# Nanobody rounds against a RelE/ParE family toxin

The target is a type II toxin-antitoxin system RelE/ParE family toxin from unclassified Candidatus Altiarchaeales; the sequence may be one domain of it.

Target sequence: MFTIIPGPGAKKFLKNLNKKIRERILNKIRGLSENPRPIGSIKVVGEKDTYRIRIGDYRVLYEIYYDREIILVAKIDRRDRIYG

Starting nanobody, numbered sequentially along the chain: QVQLQESGGGLVQAGGSLRLSCAASGNIFKDASNGWYRQAPGKERELVASIIDDFMIYYADSVKGRFTISRDNAKNTVYLQMNSLKPEDTAVYYCAAIYISSSTSRSSLVNFKEYWGQGTQVTVSS

Co-folded model of the target and the binder:
Amino acid sequence: MFTIIPGPGAKKFLKNLNKKIRERILNKIRGLSENPRPIGSIKVVGEKDTYRIRIGDYRVLYEIYYDREIILVAKIDRRDRIYG
Amino acid sequence: QVQLQESGGGLVQAGGSLRLSCAASGNIFKDASNGWYRQAPGKERELVASIIDDFMIYYADSVKGRFTISRDNAKNTVYLQMNSLKPEDTAVYYCAAIYISSSTSRSSLVNFKEYWGQGTQVTVSS
Repeated sequence: MFTIIPGPGAKKFLKNLNKKIRERILNKIRGLSENPRPIGSIKVVGEKDTYRIRIGDYRVLYEIYYDREIILVAKIDRRDRIYG
Repeated sequence: QVQLQESGGGLVQAGGSLRLSCAASGNIFKDASNGWYRQAPGKERELVASIIDDFMIYYADSVKGRFTISRDNAKNTVYLQMNSLKPEDTAVYYCAAIYISSSTSRSSLVNFKEYWGQGTQVTVSS
């Protein structure tokens, strides 16, 4: 079971979110503790044990430290959509 | 440097309550991920509860609804309120503070500092 740790940027992003959206993202992130590579998680090419998952309009970048059983949530951002 | 000291353990009957405290000798709780872990004899240490910035709280399924983690930044102390205790909660309980010590950008140079207490025994008798 992995301990989830948000990095400084991810923590600031979460604090600035609407409470309802923040809890939705946090619920998905908590699931990584039991399953660090769920269906839909995409490995980031060129970075060690780094993955990305999508939660609604948001993307979460995270790193798995297997030897310490830690998951670092490195970045959270909003997926941009192009409106004509 | 930083030292963590657990207290509040002891012997209690099933259904009882205990409140564990974890006091820090340094100023790291404000920005740290704080957690309680436990280790029963012959078993691996497991995460029980963690708290980050008072809004990111995790509980193991086995303790959810019975245990409450909280933090008092003014006292540099993390608490674990344990209610409705069961014999299977018997273990040595450790507090930990995990701090990201790297100030570099997000890619590859993250360094974790982990501070652990020496543990406090909780024994729940039937």

Structures and binding outcomes alike were computed from models of the two chains together; nothing here was measured.

## CDR1 and CDR3 at the Ile5 strand

Round 1 tested I98L + R106V, both in CDR3. Should these two mutations be made, recognition of the target was predicted to deteriorate. In the parent sequence, Ile98 sat against the target's Ile5, on a strand, and Arg106 formed a salt bridge with the target's Glu47, in a loop. The variant could not be modelled with confidence, so the new contacts are unknown. Valine has no charge to offer Glu47, which may have contributed, but the two mutations were not separated. The parent sequence stayed as it was.

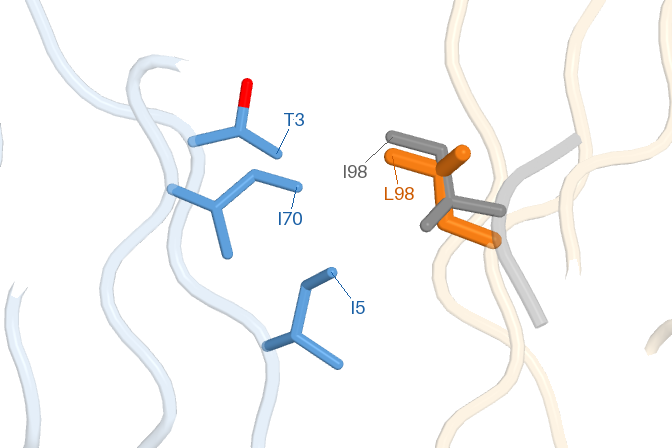
Close-up of I98L, with the old side chain in gray, the new one in orange and the target's Thr3, Ile5 and Ile70 in blue. Throughout, dashed lines are the polar contacts of just the one model drawn; the text follows the consensus of the predictions, so the two can differ.

Round 2 paired S33G in CDR1 with F112T in CDR3. Per the run, S33G + F112T appeared to compromise predicted binding severely. Ser33 had rested on the target's Ile5. Phe112 had covered Ile5, Tyr65, Arg68 and Ile70, and its backbone had hydrogen-bonded to Arg68. Again the model gave no trustworthy placement for the replacements. Threonine is smaller and more polar than phenylalanine, so a weaker hydrophobic contact with Ile5 and Ile70 is a plausible part of the loss. Neither mutation was kept.

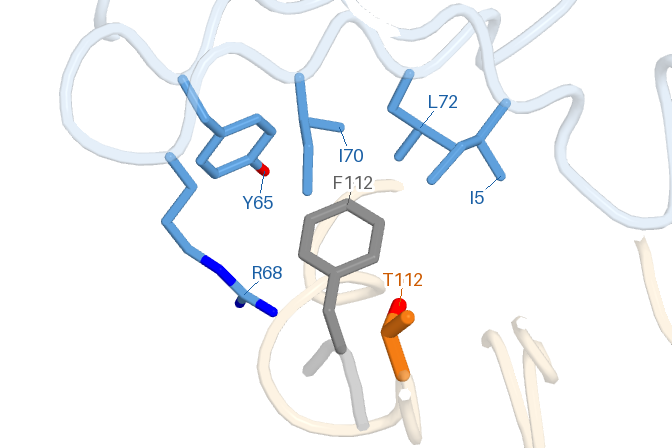
Close-up of F112T, with the target's Ile5, Tyr65, Arg68, Ile70 and Leu72.

Round 3 combined S33T in CDR1 with M56F in CDR2. It was the S33T + M56F variant whose binding to the target was assessed here, and that binding was predicted to be stronger than that of the parent sequence. Thr33 gained a side-chain hydrogen bond to the backbone of the target's Ile4. Met56 had packed against Ile4, Pro6 and Leu26; Phe56 gave up Pro6 but covered Ile4, Leu26, Ile29 and Arg30. Elsewhere, Tyr58 gained contact with Glu34 and Ile100 with Leu72, while Phe55 lost Arg22 and the backbone of Phe112 lost its hydrogen bond to Arg68. The binder's Glu44 also came near the target's Glu69, an unhelpful pairing of like charges. The larger aromatic surface at position 56 may have helped, though the credit cannot be divided. Both mutations were carried forward.

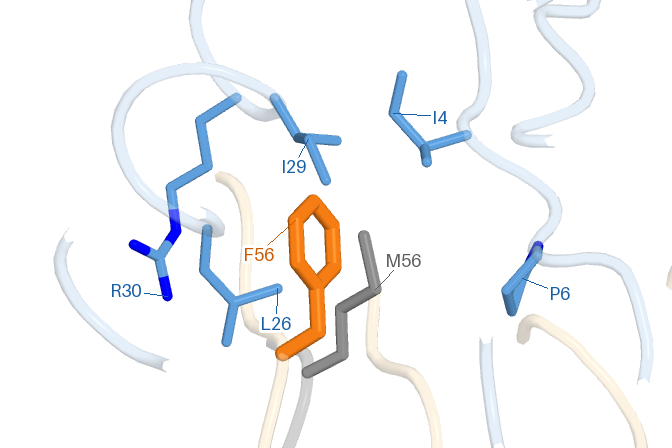
Close-up of M56F, with the target's Ile4, Pro6, Leu26, Ile29 and Arg30.

## CDR2 over the target's helices

Round 4 joined D54F in CDR2 to F112L in CDR3. The D54F + F112L variant was predicted to bind the target more avidly than the parent sequence. Asp54 had made no lasting contact, whereas Phe54 lay against the target's Lys15 and Arg22, both on helices. Leu112 kept only a light touch on Arg68 and Ile70, much less than Phe112 had. Around them, Leu47 reached Thr3, Asp53 packed against Lys15 and Phe55 regained Arg22, while Phe56 lost Leu26 and Ile29. An aromatic ring can sit favorably beside lysine and arginine, so Phe54 may have contributed, but the pair was tested only together. Both mutations entered the parent sequence.

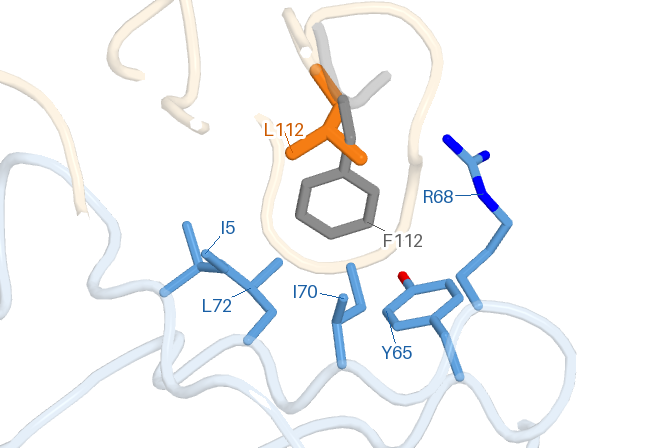
Close-up of F112L, with the target's Ile5, Tyr65, Arg68, Ile70 and Leu72.

Round 5 changed two CDR2 aromatics, F56E + Y58D. Should both mutations be made, recognition of the target was predicted to deteriorate sharply. Phe56 had packed on the target's Ile4 and Arg30; Glu56 kept only a backbone hydrogen bond to Arg30. Tyr58 had covered Met1, Arg30, Ser33 and Glu34, with a hydrogen bond to Glu34; Asp58 was left with a hydrogen bond to Ser33. The hydrogen bond from Thr33 to Ile4 also disappeared, as did Asp53's packing on Lys15. Ile52 moved from Ile4 to Lys11, and Ile57 picked up Ile4. The likeliest reason is that small or charged side chains replaced broad aromatic surface. Phe56 and Tyr58 remained.

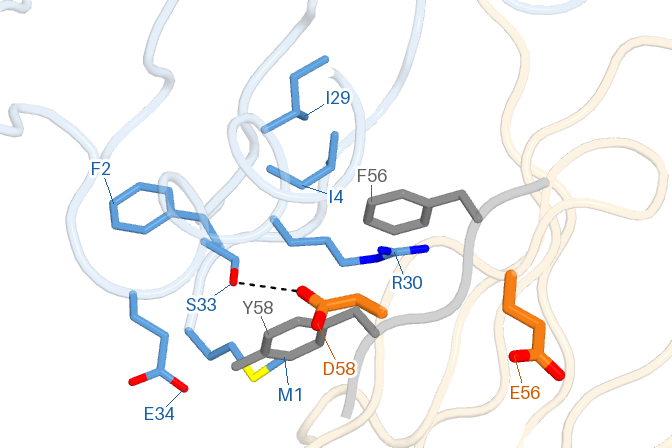
Close-up of Y58D and F56E, with the target's Met1, Phe2, Ile4, Ile29, Arg30, Ser33 and Glu34.

Round 6 put D31K in CDR1 together with Y58N in CDR2. Per the run, D31K + Y58N appeared to boost predicted binding. Residue 31 only grazed the target's Lys11, both as aspartate and as lysine. Asn58 packed on Arg30 and hydrogen-bonded to Ser33, giving up Tyr58's contacts with Met1 and Glu34. Phe56 meanwhile regained Leu26. Asparagine is polar and uncharged, which may suit the mixed surface around Ser33, but the contacts do not fully account for the gain. Both mutations were carried forward.

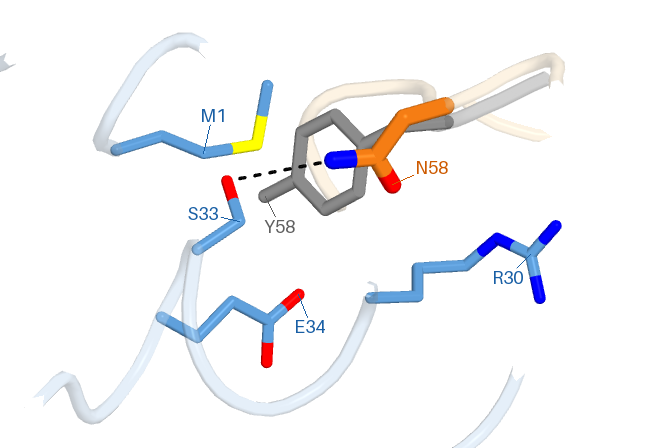
Close-up of Y58N, with the target's Met1, Arg30, Ser33 and Glu34.

## Thr33 and Phe54 with their neighbors

Round 7 tested T33S in CDR1 with Y59M in CDR2. It was the T33S + Y59M variant whose binding to the target was assessed here, and that binding was predicted to be far weaker than that of the parent sequence. The direct contacts hardly changed: Ser33 kept the side-chain hydrogen bond to the backbone of the target's Ile4, and residue 59 brushed Met1 before and after. The differences lay elsewhere. Asp53 lost its salt bridge with Lys11, Phe54 lost Arg22 and Ala60 lost Met1, against one new contact between Ile100 and Gly7. Those losses fit the direction of the result, but why these two mutations would cause them is not evident. Thr33 and Tyr59 were retained.

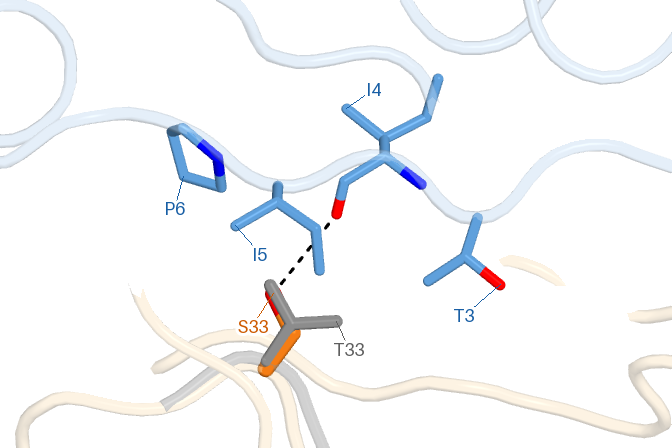
Close-up of T33S, with the target's Thr3, Ile4, Ile5 and Pro6.

Round 8 took F54L in CDR2 and S108V in CDR3. The F54L + S108V variant was predicted to bind the target less avidly than the parent sequence. Phe54 had packed on the target's Lys15 and Arg22; Leu54 held neither steadily. Residue 108 made only light contact either way, with Tyr65 and Leu72 as serine and with Glu63 and Leu72 as valine. Asp53 lost both its packing and its salt bridge with Lys11, while Phe56 gained Ile29. Leucine lacks the aromatic ring that had met the two basic residues, a possible reason for the decline. The parent sequence was unchanged.

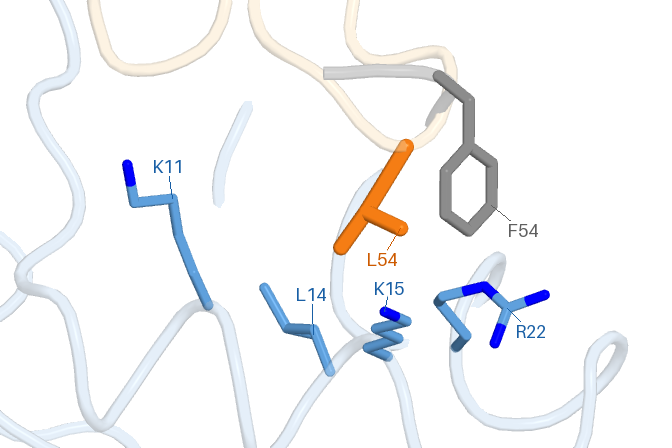
Close-up of F54L, with the target's Lys11, Leu14, Lys15 and Arg22.

Round 9 introduced T33K in CDR1 and S102W in CDR3. Should T33K and S102W be made, recognition of the target was predicted to deteriorate greatly. Thr33 had hydrogen-bonded through its side chain to the backbone of the target's Ile4, and Ser102 had lightly touched Pro8. The modelled interface was too uncertain to show what Lys33 or Trp102 did instead. Lysine brings size and positive charge to a spot beside hydrophobic Ile4 and Ile5, which may be poorly tolerated; the share due to Trp102 is unknown. Neither mutation was adopted.

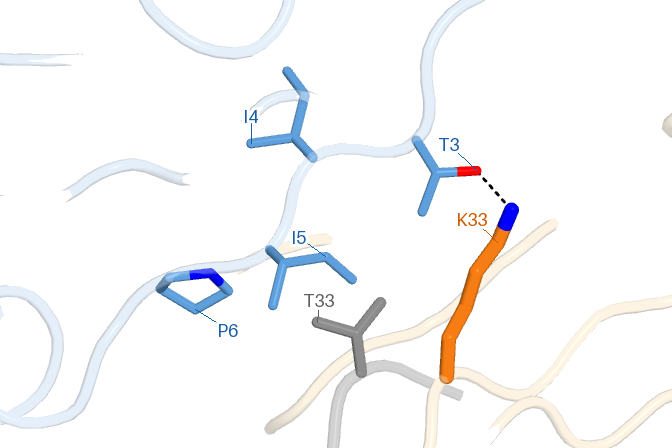
Close-up of T33K, with the target's Thr3, Ile4, Ile5 and Pro6.

## CDR3 around Leu72, Glu63 and Arg68

Round 10 made two conservative swaps, I52V in CDR2 and I100L in CDR3. Per the run, I52V + I100L appeared to compromise predicted binding. Ile52 had packed on the target's Ile4 and Pro6; Val52 kept only Pro6. Ile100 had packed on Pro8 and Leu72; Leu100 kept Leu72 but exchanged Pro8 for Gly7. Farther off, the backbone hydrogen bond from Lys30 to Lys11 was lost, along with Asp53's packing and salt bridge to Lys11. Valine is smaller than isoleucine, consistent with the missing Ile4 contact. Both isoleucines stayed.

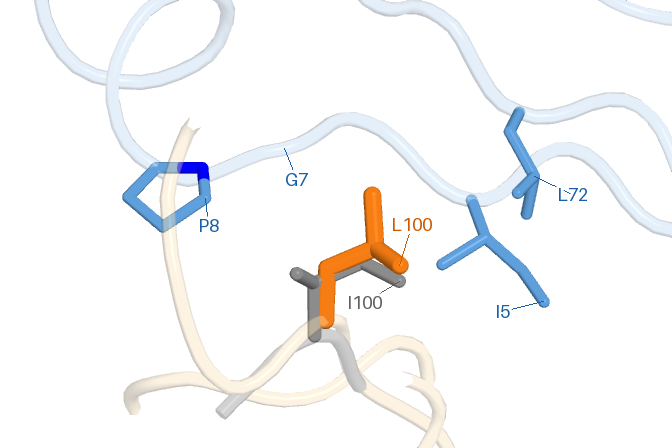
Close-up of I100L, with the target's Ile5, Gly7, Pro8 and Leu72.

Round 11 added two positive charges to CDR3, S105R + S107R. It was the S105R + S107R variant whose binding to the target was assessed here, and that binding was predicted to be on par with that of the parent sequence. Ser105 had only skimmed the target's Ala74, and Arg105 found no lasting partner. Ser107 had packed on Leu72 and Ala74; Arg107 instead formed salt bridges with Glu47 and Glu63 and packed on Glu63. The new charge pairs may have been offset by the lost packing. With no predicted gain, the serines were kept.

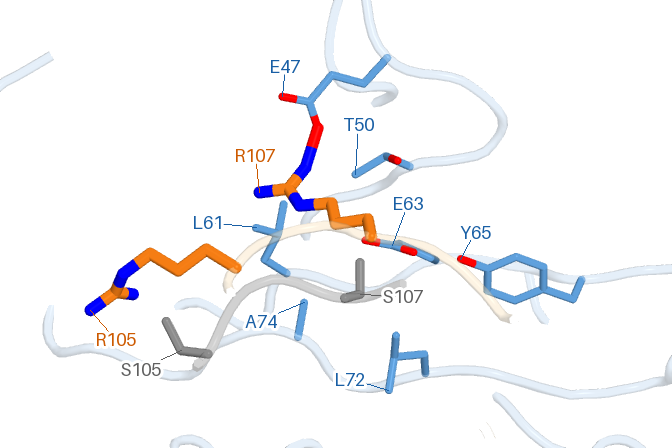
Close-up of S107R and S105R, with the target's Glu47, Thr50, Leu61, Glu63, Tyr65, Leu72 and Ala74.

Round 12 tested I100V with E114W, both in CDR3. The I100V + E114W variant was predicted to bind the target far less avidly than the parent sequence. Ile100 had packed on the target's Pro8 and Leu72, while Val100 only skimmed Ile5, Pro6, Pro8 and Leu72. Glu114 had formed a salt bridge with Arg68; Trp114 packed on Ile70 instead. The Thr33 hydrogen bond to Ile4, the Phe54 contact with Arg22 and the Ala60 contact with Met1 were also lost. Tryptophan cannot replace glutamate's negative charge opposite Arg68, a probable part of the problem. Ile100 and Glu114 stayed in place.

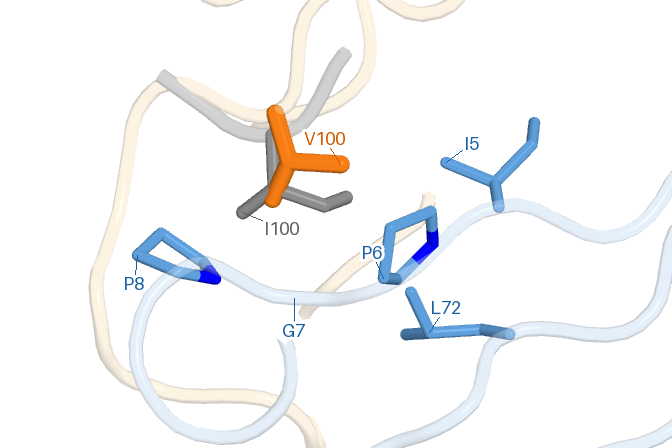
Close-up of I100V, with the target's Ile5, Pro6, Gly7, Pro8 and Leu72.

Round 13 exchanged similar residues in CDR3, T104S + S105T. Should both mutations be made, recognition of the target was predicted to continue essentially unaltered. Residue 104 had no steady target contact as threonine or as serine. Ser105 had lightly touched the target's Ala74, and Thr105 did not hold even that. Small polar residues were traded where little contact existed, which fits the flat result. The parent sequence was left alone.

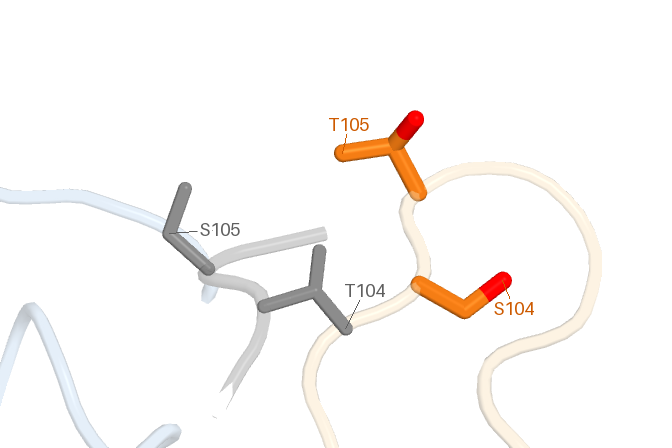
Close-up of S105T and T104S, with the old binder laid onto the new pose and no target residue close enough to be drawn.

## Asp53, Phe56 and the Arg30 contact

Round 14 combined D53G in CDR2 with T104A in CDR3. Per the run, D53G + T104A appeared to compromise predicted binding severely. Asp53 had packed on the target's Lys11 and Lys15 and formed salt bridges with both; Gly53 kept none of this. Residue 104 touched nothing steadily before or after. The backbone hydrogen bond from Lys30 to Lys11 also went, as did Phe54's contact with Arg22 and Phe55's with Lys15. Removing a negative charge that faced two lysines is the likeliest explanation, although D53G was not tested alone. Asp53 and Thr104 remained.

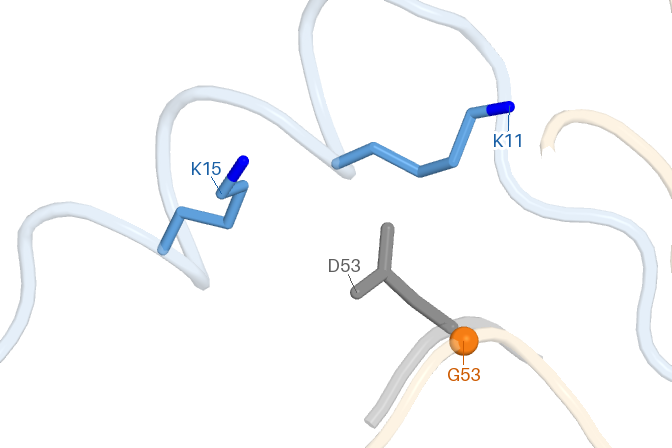
Close-up of D53G, with the target's Lys11 and Lys15.

Round 15 made F56N in CDR2 and L112Y in CDR3. It was the F56N + L112Y variant whose binding to the target was assessed here, and that binding was predicted to be far weaker than that of the parent sequence. Phe56 had packed on the target's Ile4, Leu26 and Arg30; Asn56 merely brushed Arg30. Leu112 had lightly touched Ile5, Arg68 and Ile70, whereas Tyr112 packed on Tyr65. The whole binding pose shifted, and hydrogen bonds from the Lys30 backbone to Lys11 and from the Thr33 side chain to Ile4 were lost, along with Leu47's contact with Thr3. Small, polar asparagine is a poor substitute for phenylalanine beside Ile4 and Leu26, which may explain some of the drop. Neither mutation was kept.

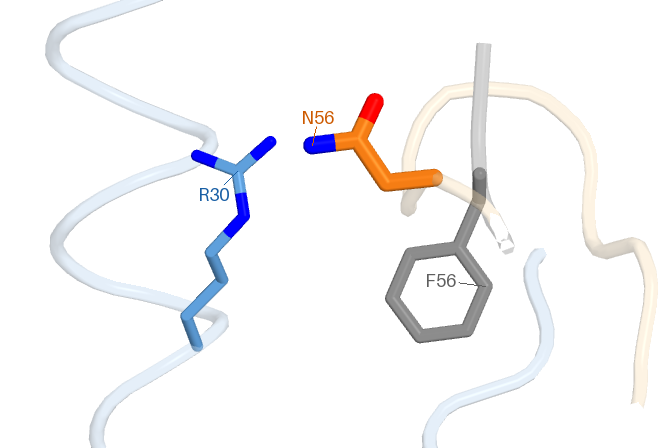
Close-up of F56N, with the old binder laid onto the new pose and the target's Arg30.

Round 16 placed N34M in CDR1 alongside I57T in CDR2. The N34M + I57T variant was predicted to bind the target more avidly than the parent sequence. Residue 34 made no steady contact with the target in either form. At position 57, the backbone hydrogen bond to the target's Arg30 was present with isoleucine and with threonine. The listed contacts therefore do not explain the gain; an effect within the nanobody itself is possible but was not shown. Met34 and Thr57 were both carried forward.

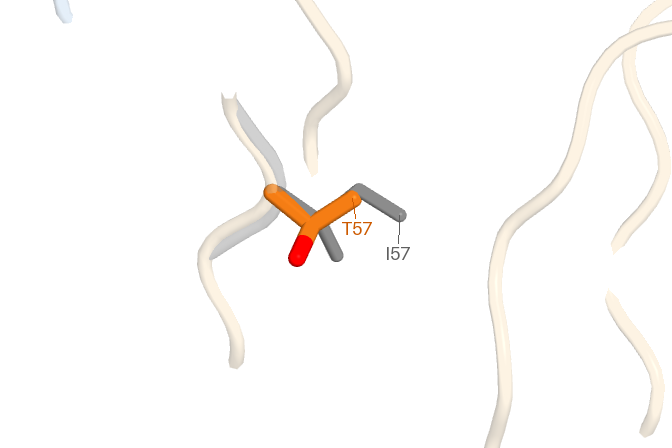
Close-up of I57T, with no target residue close enough to be drawn.

## The basic helices and the Ile5 strand once more

Round 17 tried F54D in CDR2 with S108R in CDR3. Should F54D and S108R be made, recognition of the target was predicted to continue about unaltered. Phe54 had packed on the target's Lys15 and Arg22, and Asp54 held no steady contact. Ser108 had hydrogen-bonded to Glu63; Arg108 formed a salt bridge with Glu63 and packed on it and Leu72. The attraction of opposite charges at Glu63 may have balanced the loss at position 54. The parent sequence was retained.

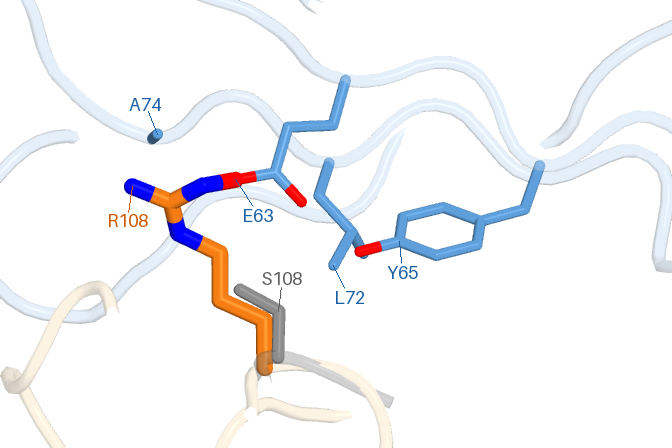
Close-up of S108R, with the target's Glu63, Tyr65, Leu72 and Ala74.

Round 18 trimmed two hydrophobic side chains, F56V in CDR2 and I100V in CDR3. Per the run, F56V + I100V appeared to compromise predicted binding severely. Val56 still packed on the target's Leu26 and Arg30 but lost Ile4. Val100 still packed on Pro8 and Leu72 but lost Ile5. The binder's Lys64 gained a salt bridge with the target's Glu34, yet the Lys30 backbone hydrogen bond to Lys11 and Asp53's packing and salt bridge with Lys11 vanished. Valine offers less hydrophobic surface than either original residue, in line with the two missing isoleucine contacts. Phe56 and Ile100 stayed.

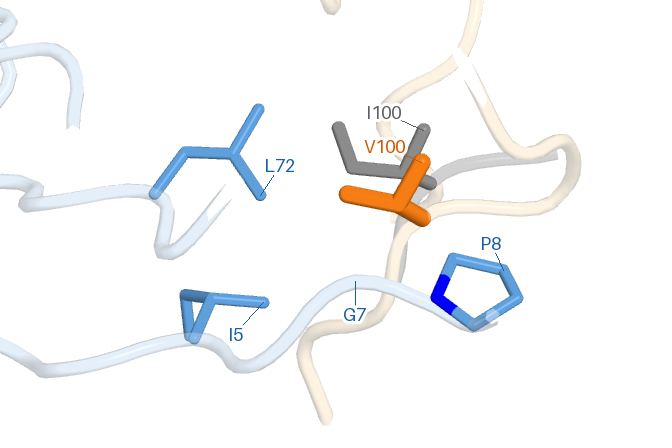
Close-up of I100V, with the target's Ile5, Gly7, Pro8 and Leu72.

Round 19 tested F55Y in CDR2 with I98H in CDR3. It was the F55Y + I98H variant whose binding to the target was assessed here, and that binding was predicted to be far weaker than that of the parent sequence. Phe55 had packed on the target's Leu14, Lys15, Arg22 and Leu26; Tyr55 held none of them steadily. His98 still packed on Ile5, as Ile98 had. Leu112 gained Ile5, but Thr33 lost its packing there, Ile52 lost Ile4 and the Lys30 backbone lost its hydrogen bond to Lys11. Tyrosine's added polar hydroxyl may fit poorly beside the two leucines. Phe55 and Ile98 were retained.

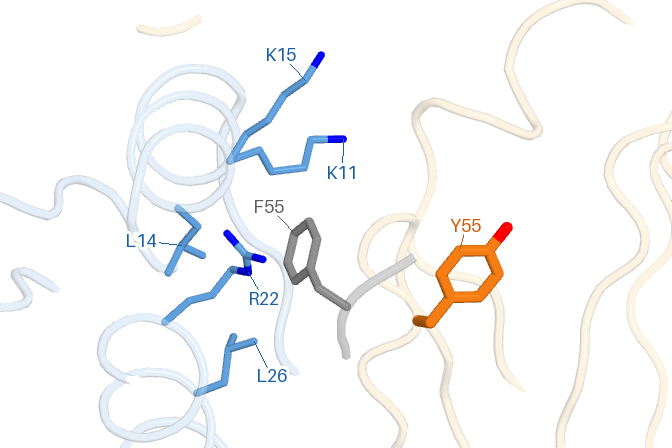
Close-up of F55Y, with the target's Lys11, Leu14, Lys15, Arg22 and Leu26.

## The final complex

The best design was the parent sequence reached in round 16, carrying D31K, S33T, N34M, D54F, M56F, I57T, Y58N and F112L. It was predicted to bind far better than the starting nanobody, and its interface was modelled with confidence.

Final nanobody: QVQLQESGGGLVQAGGSLRLSCAASGNIFKKATMGWYRQAPGKERELVASIIDFFFTNYADSVKGRFTISRDNAKNTVYLQMNSLKPEDTAVYYCAAIYISSSTSRSSLVNLKEYWGQGTQVTVSS

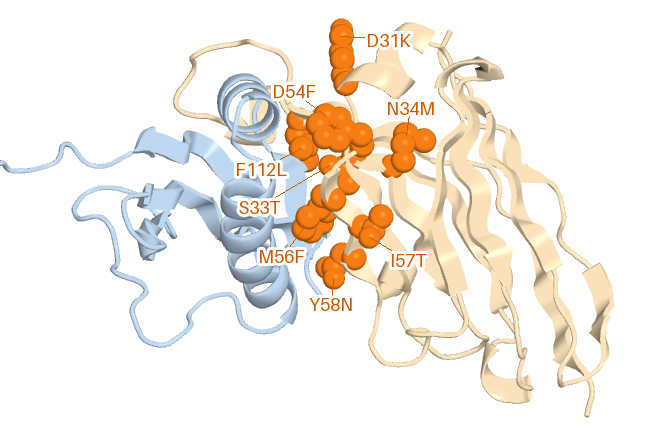
The whole final complex, with the target in pale blue, the binder in pale orange and the side chains that differ from the start shown as orange spheres.

## What this target wants from a binder

The predictions favor a CDR2 that combines one negative charge with aromatic surface. Asp53 faces the target's Lys11 and Lys15, and an acidic residue suits it; the variant with glycine there fared far worse. Phe55 sits among Leu14, Lys15, Arg22 and Leu26, where even tyrosine came with a large predicted loss. Phe56 covers Ile4, Leu26 and Arg30, and every variant with glutamate, asparagine or valine there did far worse, each time with a partner mutation. Phe54 is less certain: leucine accompanied a decline, but aspartate was tolerated alongside S108R. At position 58, asparagine is favored and aspartate looks risky.

Along the Ile4 and Ile5 strand, threonine at 33 is the best choice seen; glycine, serine and lysine all appeared in losing pairs. Ile52, Ile98 and Ile100 supply compact hydrophobic contacts. Ile100 deserves particular care, since leucine once and valine twice coincided with losses. Leucine at 112 was favored, whereas threonine and tyrosine appeared in variants that fell far behind.

Charge should match its partner: Arg106 pairs with Glu47 and Glu114 with Arg68, and neutral replacements at both sites came with predicted losses. Positions 104, 105 and 107 look more permissive, and arginine at 108 was tolerated without a net gain. Met34 and Thr57 belong to the best design, but its contacts do not show why. Because mutations were made in pairs, these lessons about single positions remain provisional.